# Changing an antibody Fv against a Streptomycetaceae protein-tyrosine-phosphatase

The target, a protein-tyrosine-phosphatase from Streptomycetaceae (its residues carry no prefix): MSVSRYRVCFVCTGNICRSPMAESVFRRALADRGLDGRVVVASAGTGGWHTGEPADPRATAALLAAGYDAGHTARQFRVDWFGRYDLVVALDRGHQRQLLRMAPTDQDILKIRLLRSFDPAAGPDGPDGPDVDVPDPYYGPDSGFEECLELIEAAMPGLLEAVAEQLGEPLAEKDPTP

The starting Fv (heavy chain H:, light chain L:, each numbered sequentially): VH: EVQLQESGPSLVKPSQTLSLTCSVTGDSIAVNLWSWIRKFPGNKLEYMGYIFFDGTRYYHPSLKSRISITRDTSKNQYYLQLNSVTTEDTATYYCARGVSDYWGQGTSVTVSS VL: DIVLTQSPATLSVTPGDSVSLSCRASQSVDKSLHWYQQKSHESPRLLIKYANQRHSGIPSRFSGSGSGTDFTLSINSVETEDFGMYFCQQDKGSPITFGGGTKLEIK

Computed backbone of the complex, before any changes:
Amino acid sequence: MSVSRYRVCFVCTGNICRSPMAESVFRRALADRGLDGRVVVASAGTGGWHTGEPADPRATAALLAAGYDAGHTARQFRVDWFGRYDLVVALDRGHQRQLLRMAPTDQDILKIRLLRSFDPAAGPDGPDGPDVDVPDPYYGPDSGFEECLELIEAAMPGLLEAVAEQLGEPLAEKDPTP
Amino acid sequence: EVQLQESGPSLVKPSQTLSLTCSVTGDSIAVNLWSWIRKFPGNKLEYMGYIFFDGTRYYHPSLKSRISITRDTSKNQYYLQLNSVTTEDTATYYCARGVSDYWGQGTSVTVSS
Amino acid sequence: DIVLTQSPATLSVTPGDSVSLSCRASQSVDKSLHWYQQKSHESPRLLIKYANQRHSGIPSRFSGSGSGTDFTLSINSVETEDFGMYFCQQDKGSPITFGGGTKLEIK
């Protein structure tokens, strides 16, 4: 099937913790809905010092414990990759700002979305105010990776809905929450 | 040519709310990131916060309890609201695009009884 | 908070001199360090983004270098229009912070 595919890249700093987890979780969400043949999912880092490395062992452990695939090879996001993807999903506002400074055109800027902007429980009017980052678990305790995964999972229904709409395949609306 | 212009009161009494408007021409605020920055007496700059086109915000943690940045895309304007001001909020206030490649001219605000 | 310490506080030079302005971060900001100029009675303008990327329209006599914690803004052959304040800014961490500034003035 030579159908145009929608292309999504998750971006964090090193591409060994947060963005590989988001990639794996979203790929499974797509497969569960039969959309995995219609969507290309990838991840990258704003920095390149981990290029070629697998995901952090703690991220791998959290993914495997939750039943996700954990295969990964780290890559650095390049400016020409704005042309390769339709949506570039930043894990935190630091990544958002870095991608913004990098983007050459307004059309590329419009591809940049913060991951938790897809979580309806998050946002400036939510219980935590404007703090919509997925916190970096790298320097914290191992429980930070489980918390990271939970925040990522919470954003996936909204992200999946947005991507499905772009494909012309709106998801079933069994819970019409405004 | 992108232009940003701040407007609002030049004098505000302590405990009141400071409200400023940034009017943008030559670009749409429905794209990119739009920020507020202030310069205190003594040339100290503070990045107060921003609103990004996807609706996400950043606020300086020390201001989080009393700052609000909002927008009206139909007017191509965005706004700063700073509650419960003190004399320490006396500054020149700038609006700016991005982090930050175009700046407004700045508006001087004095907080005084 | 990531503190940016700029030195010197004041730098007095003659037009034609070449100068270097220092910005030191209290912890690594990688390359997320940006330089601004503010002349008297003007708004700040962006000179250098991402440590070493000159912003559009900025003269080639301005250049930046560094990564991590130590950064330098260099001005080759200072011109009379270059006098004013210079600020560094980081946006790696929260809060986003500015340095205290370096005043470049005529000797």

All structures and binding effects described here were predicted by computation, and none was measured.

## 1. H:F52→N + L:D30→L + L:S32→V

In the starting design, H:F52 of CDR-H2 rested against the target's Q96, L100 and I112. In CDR-L1, L:D30 grazed W49 and L:S32 hydrogen-bonded to Q98. The prediction for this design was a large regression from the start, which remained the running best.

The variant could not be placed reliably on the target, so its contacts were unknown. Losing the aromatic ring or the serine hydroxyl could have mattered, but changes made together cannot be judged separately.

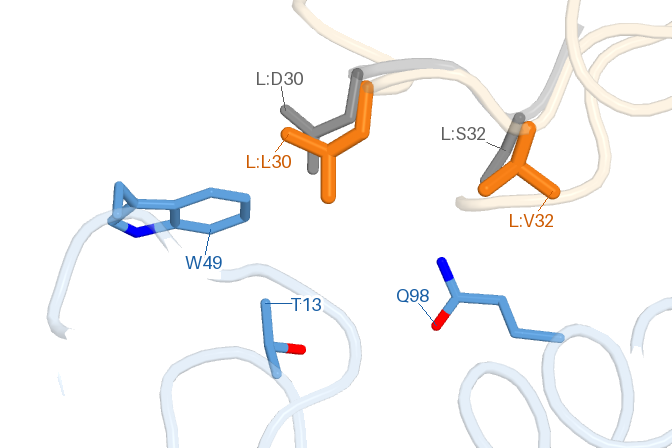
L:D30→L + L:S32→V overlaid on the earlier pose near T13, W49 and Q98, with old side chains gray, new ones orange and target residues blue. These views use one predicted model apiece and draw its polar contacts as dashes; the description keeps to bonds found in a majority of the models.

## 2. H:G55→R + L:D91→V

H:G55 in CDR-H2 had no lasting contact with the target. L:D91 in CDR-L3 lay against R97, hydrogen-bonded to it through its own backbone, and formed a salt bridge with R101. Swapped into the running best, these changes severely impaired predicted binding.

No dependable pose emerged. Valine cannot pair with an arginine's positive charge, which suggested one cause. Replacing a flexible glycine with a bulky, charged residue may also have disturbed CDR-H2.

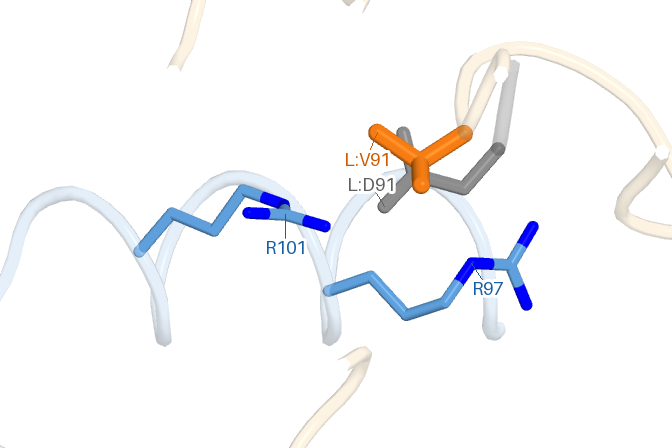
L:D91→V overlaid on the earlier pose, with target R97 and R101.

## 3. H:I29→V + L:K31→N

Neither H:I29 in CDR-H1 nor L:K31 in CDR-L1 touched the target consistently. Set against the running best, the variant was a stronger predicted binder, and both changes were carried forward.

The new residues made no persistent contact either, and L:S32 lost its hydrogen bond to Q98, so the contacts did not explain the gain. Removing a positive charge from a binder facing an arginine-rich site was one possible contribution.

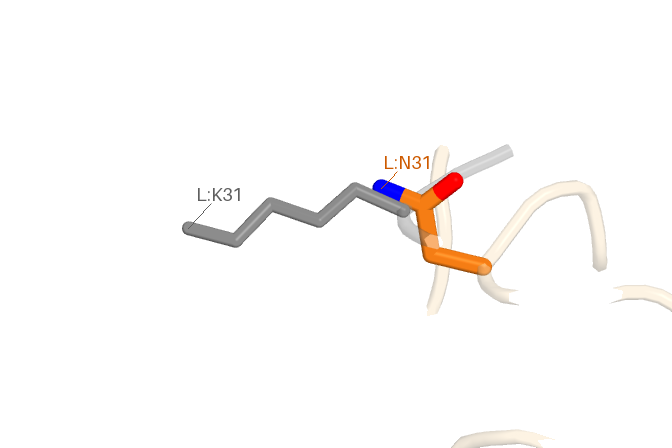
L:K31→N, with no target residue near enough to be drawn.

## 4. H:N32→V + H:F52→K

H:N32 in CDR-H1 only brushed L100 and I109, while H:F52 sat against Q96, L100 and I112. In the predictions, this variant performed far worse than the running best.

Its position on the target was uncertain. Lysine would plausibly be a poor partner for L100 and I112, because a charge is costly to remove from water beside nonpolar side chains. The share due to H:N32→V could not be separated.

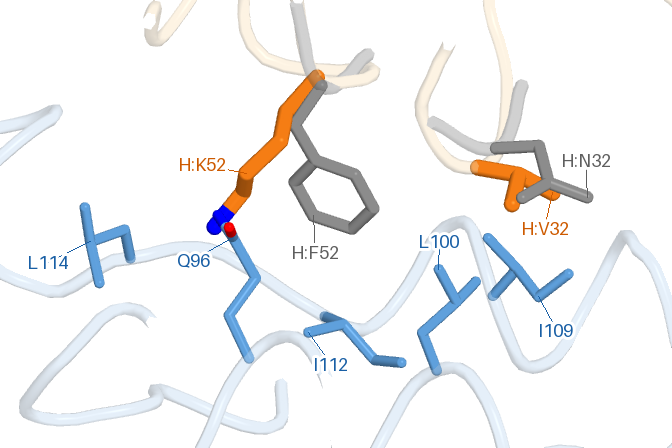
H:N32→V + H:F52→K overlaid on the earlier pose, with target Q96, L100, I109, I112 and L114.

## 5. H:F52→T

This design changed only the phenylalanine that lay against Q96, L100 and I112. Computed binding deteriorated sharply.

Threonine made just a glancing contact with Q96. The neighbors suffered too: H:Y50 and H:T56 lost their hydrogen bonds to Q96, and H:F53 no longer reached I112. The ring therefore appeared both to cover a hydrophobic patch and to support the polar contacts around it, and a short, branched side chain could do neither.

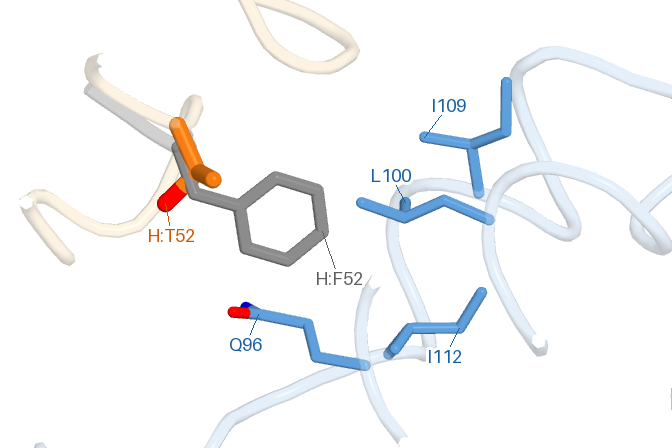
H:F52→T, with target Q96, L100, I109 and I112.

## 6. H:V31→I + H:N32→P

H:V31 in CDR-H1 nestled among D106, I109 and L110, and H:N32 lightly touched L100 and I109. With these changes in place, predicted binding fell steeply.

Isoleucine retained only L110. Proline lay against I109 and the backbone of L:G93 gained a hydrogen bond to R97, but H:F53 lost I109 and L:D91 lost a salt bridge it had been making with R97. The larger side chain, proline's rigid backbone, or both may have shifted how the loop met the target helix.

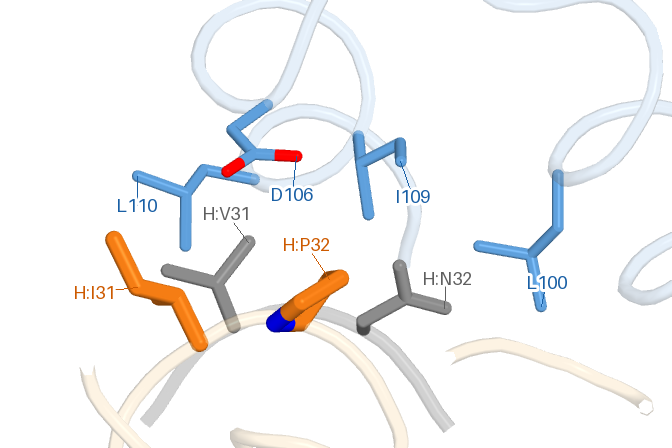
H:V31→I + H:N32→P, with target L100, D106, I109 and L110.

## 7. H:F52→N

Asparagine, this time as a lone change, replaced the ring that contacted Q96, L100 and I112. The predicted result was a regression from the running best.

H:N52 merely skimmed Q96 and L100. H:D54 gained a hydrogen bond to Q96, but H:Y50 lost its own, H:F53 parted from I112, and L:I96 parted from R97. The penalty was milder than threonine's, yet both results suggested that a small polar residue could not replace the ring's broad nonpolar surface.

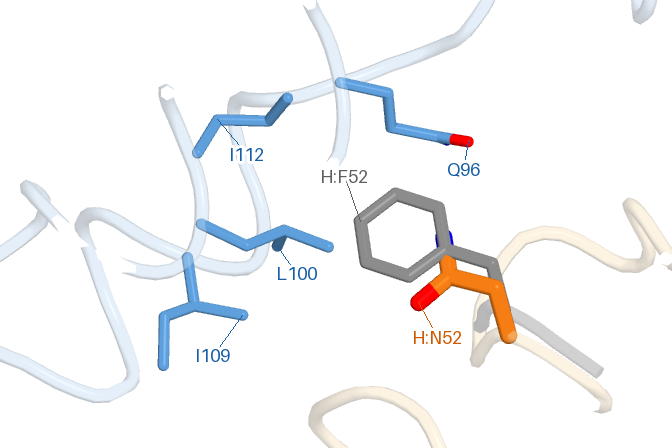
H:F52→N, with target Q96, L100, I109 and I112.

## 8. H:F52→L + H:D54→N + H:Y58→R

All these changes fell in CDR-H2. H:F52 covered Q96, L100 and I112, and H:Y58 grazed R93. H:D54 lay along R113, formed a salt bridge with it, and hydrogen-bonded to the L114 backbone. Introduced into the running best, the changes greatly impaired modelled binding.

No trustworthy pose was obtained. Leucine is hydrophobic but lacks a flat ring, and the other changes made the loop more positive near target arginines. Either effect could have contributed.

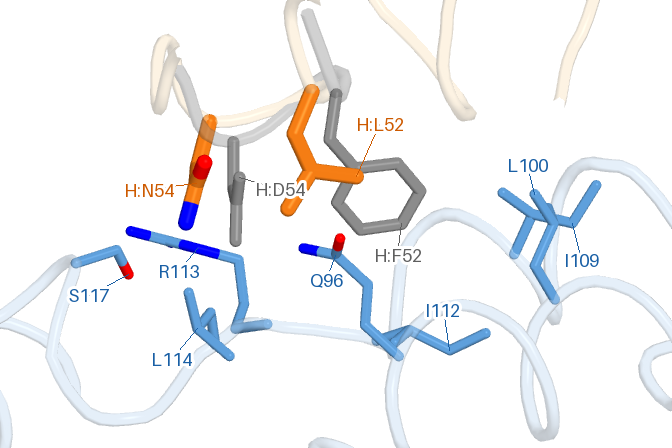
H:F52→L + H:D54→N overlaid on the earlier pose, with target Q96, L100, I109, I112, R113, L114 and S117.

## 9. H:D27→R + H:N32→V + H:Y59→V

H:D27 in CDR-H1 sat near D106, another negative charge. H:N32 brushed L100 and I109, and H:Y59 in CDR-H2 had no stable contact in the running best. By comparison with that design, the variant was a much weaker predicted binder.

H:R27 formed a salt bridge with D106, H:V32 made only faint contacts, and H:V59 made no steady ones. H:T56 reached V132, while H:F53 lost I109. These differences hardly explained so large a drop. Every design that altered H:N32 fared badly, hinting at a role in loop shape, although that position was never changed alone.

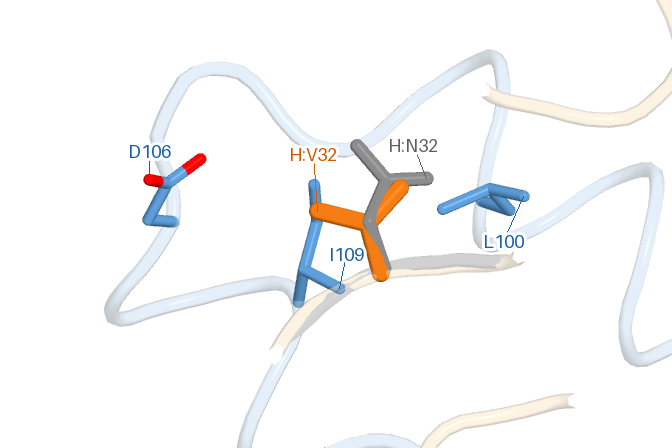
H:N32→V, with target L100, D106 and I109.

## 10. L:D91→N

In the running best, L:D91 formed salt bridges with R97 and R101, besides resting on R97 and making a backbone hydrogen bond to it. The asparagine variant was predicted to perform far worse against the target.

It had no reliable bound position. Asparagine is nearly the same size and shape as aspartate but is neutral, so this single change pointed to the negative charge as the feature that mattered beside these arginines.

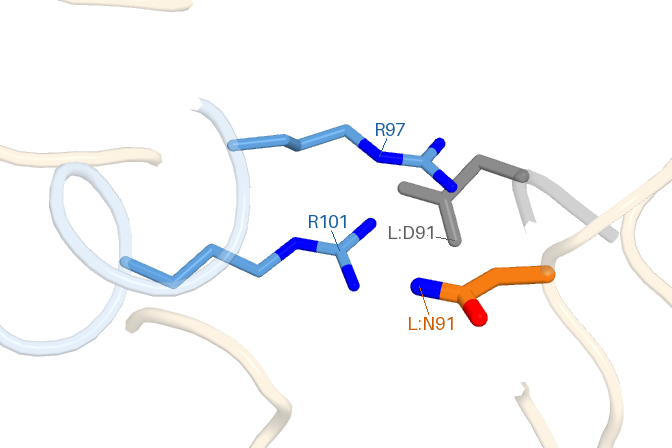
L:D91→N overlaid on the earlier pose, with target R97 and R101.

## 11. H:A30→S + H:F53→H + H:G98→F

H:A30 in CDR-H1 just reached L110. H:F53 in CDR-H2 leaned on I109, L110, I112 and R113, and H:G98 in CDR-H3 had no regular contact. Predicted binding improved, and this design became the running best.

H:S30 still only grazed L110. H:H53 stayed against I109 and L110 and hydrogen-bonded to the backbone of I109 and I112, which phenylalanine's ring cannot do. H:F98 settled against R97 and R101, although L:D91 lost its salt bridge with R97. Aromatic faces pair well with arginine, so the new ring and the histidine's bonds were both plausible contributors, but neither was tested alone.

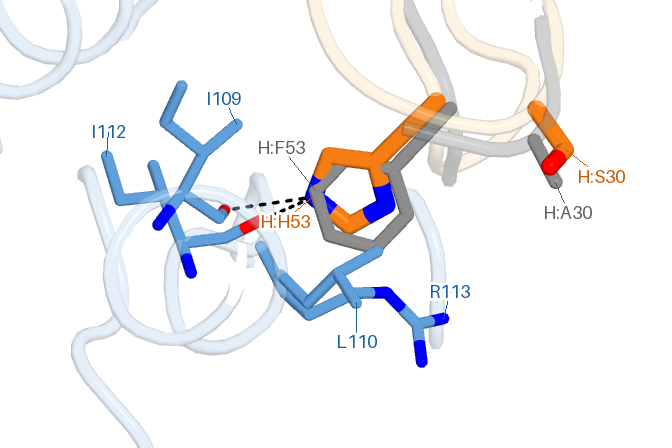
H:A30→S + H:F53→H, with target I109, L110, I112 and R113.

## 12. L:H34→D

L:H34 in CDR-L1 touched R101 and hydrogen-bonded to it. With aspartate in place, predicted binding rose, and the change was carried forward.

L:D34 formed a salt bridge with R101, joining L:D91 at that arginine. Because nothing else was changed, the gain belonged to this position. It probably came from exchanging a hydrogen-bonding partner for one that also complemented the arginine's charge.

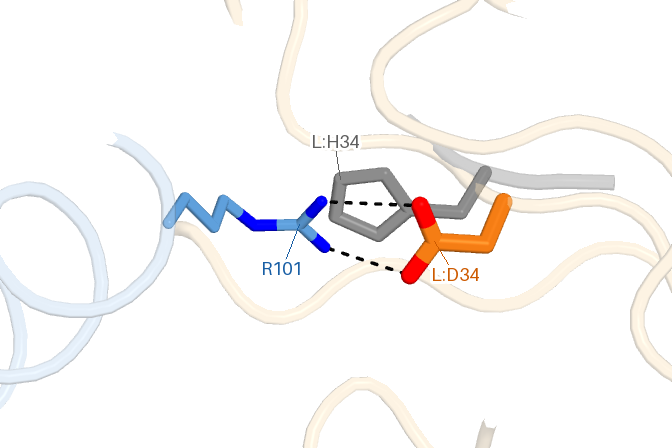
L:H34→D, with target R101.

## 13. H:S30→R

H:S30 had only a marginal contact with L110. The prediction for arginine here was essentially no change from the running best, which kept its serine.

H:R30 likewise just brushed L110. The position seemed to lie at the rim of the interface, where a long side chain could point into solvent at little cost or benefit.

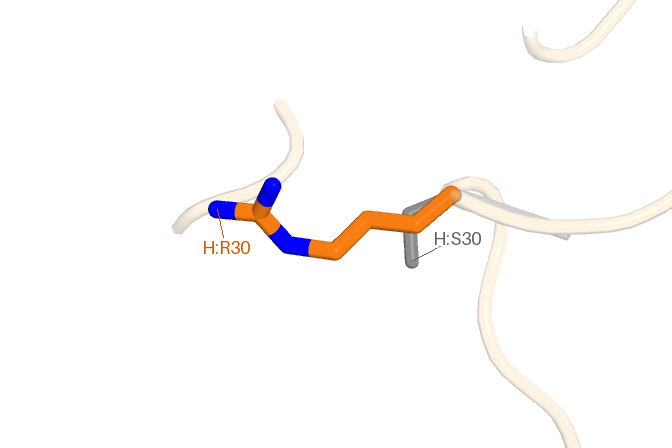
H:S30→R, with no target residue near enough to be drawn.

## 14. H:V31→L + H:L33→R

In CDR-H1, H:V31 fitted against D106, I109 and L110, and H:L33 against L100. Swapped into the running best, the pair impaired computed binding.

H:L31 kept only L110, as isoleucine had in design 6, while H:R33 still lay on L100. H:F52 gained I109 and the L:G93 backbone bonded to R97, but H:F98 lost its contact with R97. Valine may simply have fitted better than larger residues, and a positive charge near the target's arginines may have added to the cost.

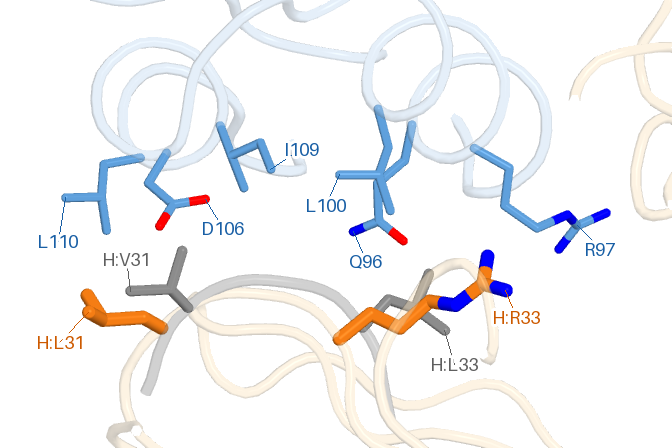
H:V31→L + H:L33→R, with target Q96, R97, L100, D106, I109 and L110.

## 15. H:D27→K + H:V31→L + L:D91→Y

H:D27 lay near the like charge of D106, and H:V31 contacted D106, I109 and L110. L:D91 held R97 through packing and a backbone hydrogen bond, and R101 through a salt bridge. Set against the running best, the variant was a weaker predicted binder.

H:K27 paired with D106, and H:L31 again kept only L110. L:Y91 preserved the backbone bond and lay across R97, Q98 and R101, without the salt bridge. Nearby, L:K49 met R101 as L:Y50 left it, L:S32 bonded to Q98, and H:N32 closed on I109. The lost charge and poorer fit at H:31 were likely costs. The drop was smaller than with earlier replacements of L:D91, perhaps because L:D34 now offered R101 another acid.

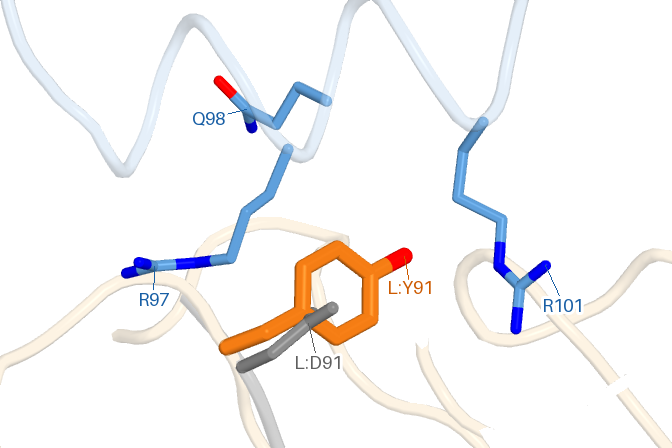
L:D91→Y, with target R97, Q98 and R101.

## 16. H:F52→H + H:H53→W + H:D54→E

H:F52 lay on Q96, L100 and I112. H:H53 contacted I109 and L110 and bonded to the backbone of I109 and I112, while H:D54 touched R113 and bonded to the L114 backbone. The variant was predicted to perform far worse than the running best.

H:H52 hydrogen-bonded to Q96 but gave up L100 and I112. H:W53 rested on L110 and R113 without the backbone bonds. H:E54 kept aspartate's contacts and added a salt bridge with R113 and a hydrogen bond to S117. H:Y50 and H:T56 lost their bonds to Q96, and H:T56 left L114. The new polar contacts apparently could not repay the losses across the loop.

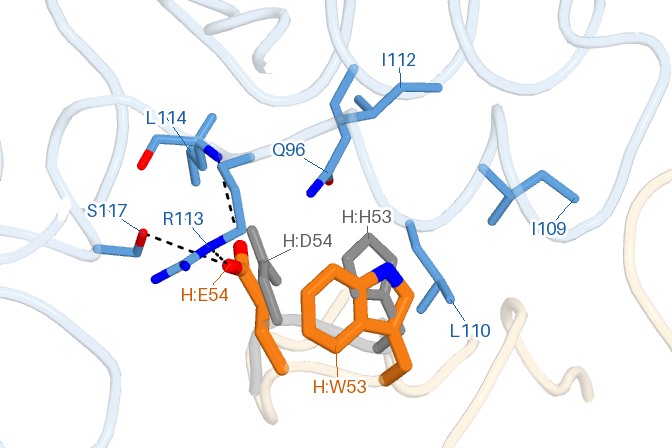
H:H53→W + H:D54→E, with target Q96, I109, L110, I112, R113, L114 and S117.

## The final design

Design 12 was the best overall, carrying H:I29→V + H:A30→S + H:F53→H + H:G98→F + L:K31→N + L:H34→D. It was predicted to bind far better than the start, and its interface was modelled with confidence.

Final sequences: VH: EVQLQESGPSLVKPSQTLSLTCSVTGDSVSVNLWSWIRKFPGNKLEYMGYIFHDGTRYYHPSLKSRISITRDTSKNQYYLQLNSVTTEDTATYYCARFVSDYWGQGTSVTVSS VL: DIVLTQSPATLSVTPGDSVSLSCRASQSVDNSLDWYQQKSHESPRLLIKYANQRHSGIPSRFSGSGSGTDFTLSINSVETEDFGMYFCQQDKGSPITFGGGTKLEIK

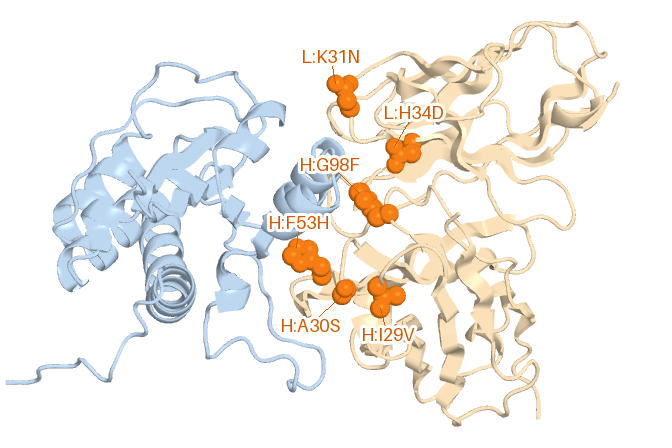
The whole final complex, with the target pale blue, the binder pale orange, and side chains that differ from the start as orange spheres.

## What this target wants from a binder

Around R97 and R101, the predictions favored acidic and aromatic partners. Single changes supported aspartate at both L:34 and L:91. H:F98 lay across these arginines and L100, though it arrived with other changes, and H:Y50, L:Y50 and L:I96 completed their surroundings.

At Q96, L100 and I112, the predictions favored phenylalanine at H:52, flanked by H:L33 on L100 and by hydrogen bonds from H:Y50 and H:T56 to Q96. Every design that replaced this ring fared worse. Further along the site, the best design used compact H:V31 against D106, I109 and L110, with H:H53 and H:D54 bonding to the target's backbone. H:30 tolerated either serine or arginine.

The predictions disfavored small polar residues at H:52 and a neutral residue at L:91. Less certainly, since those changes came in groups, they also disfavored enlarging H:V31, replacing H:N32, and adding positive charge near the target's arginines. New salt bridges to D106 or R113 did not rescue designs that had lost packing elsewhere.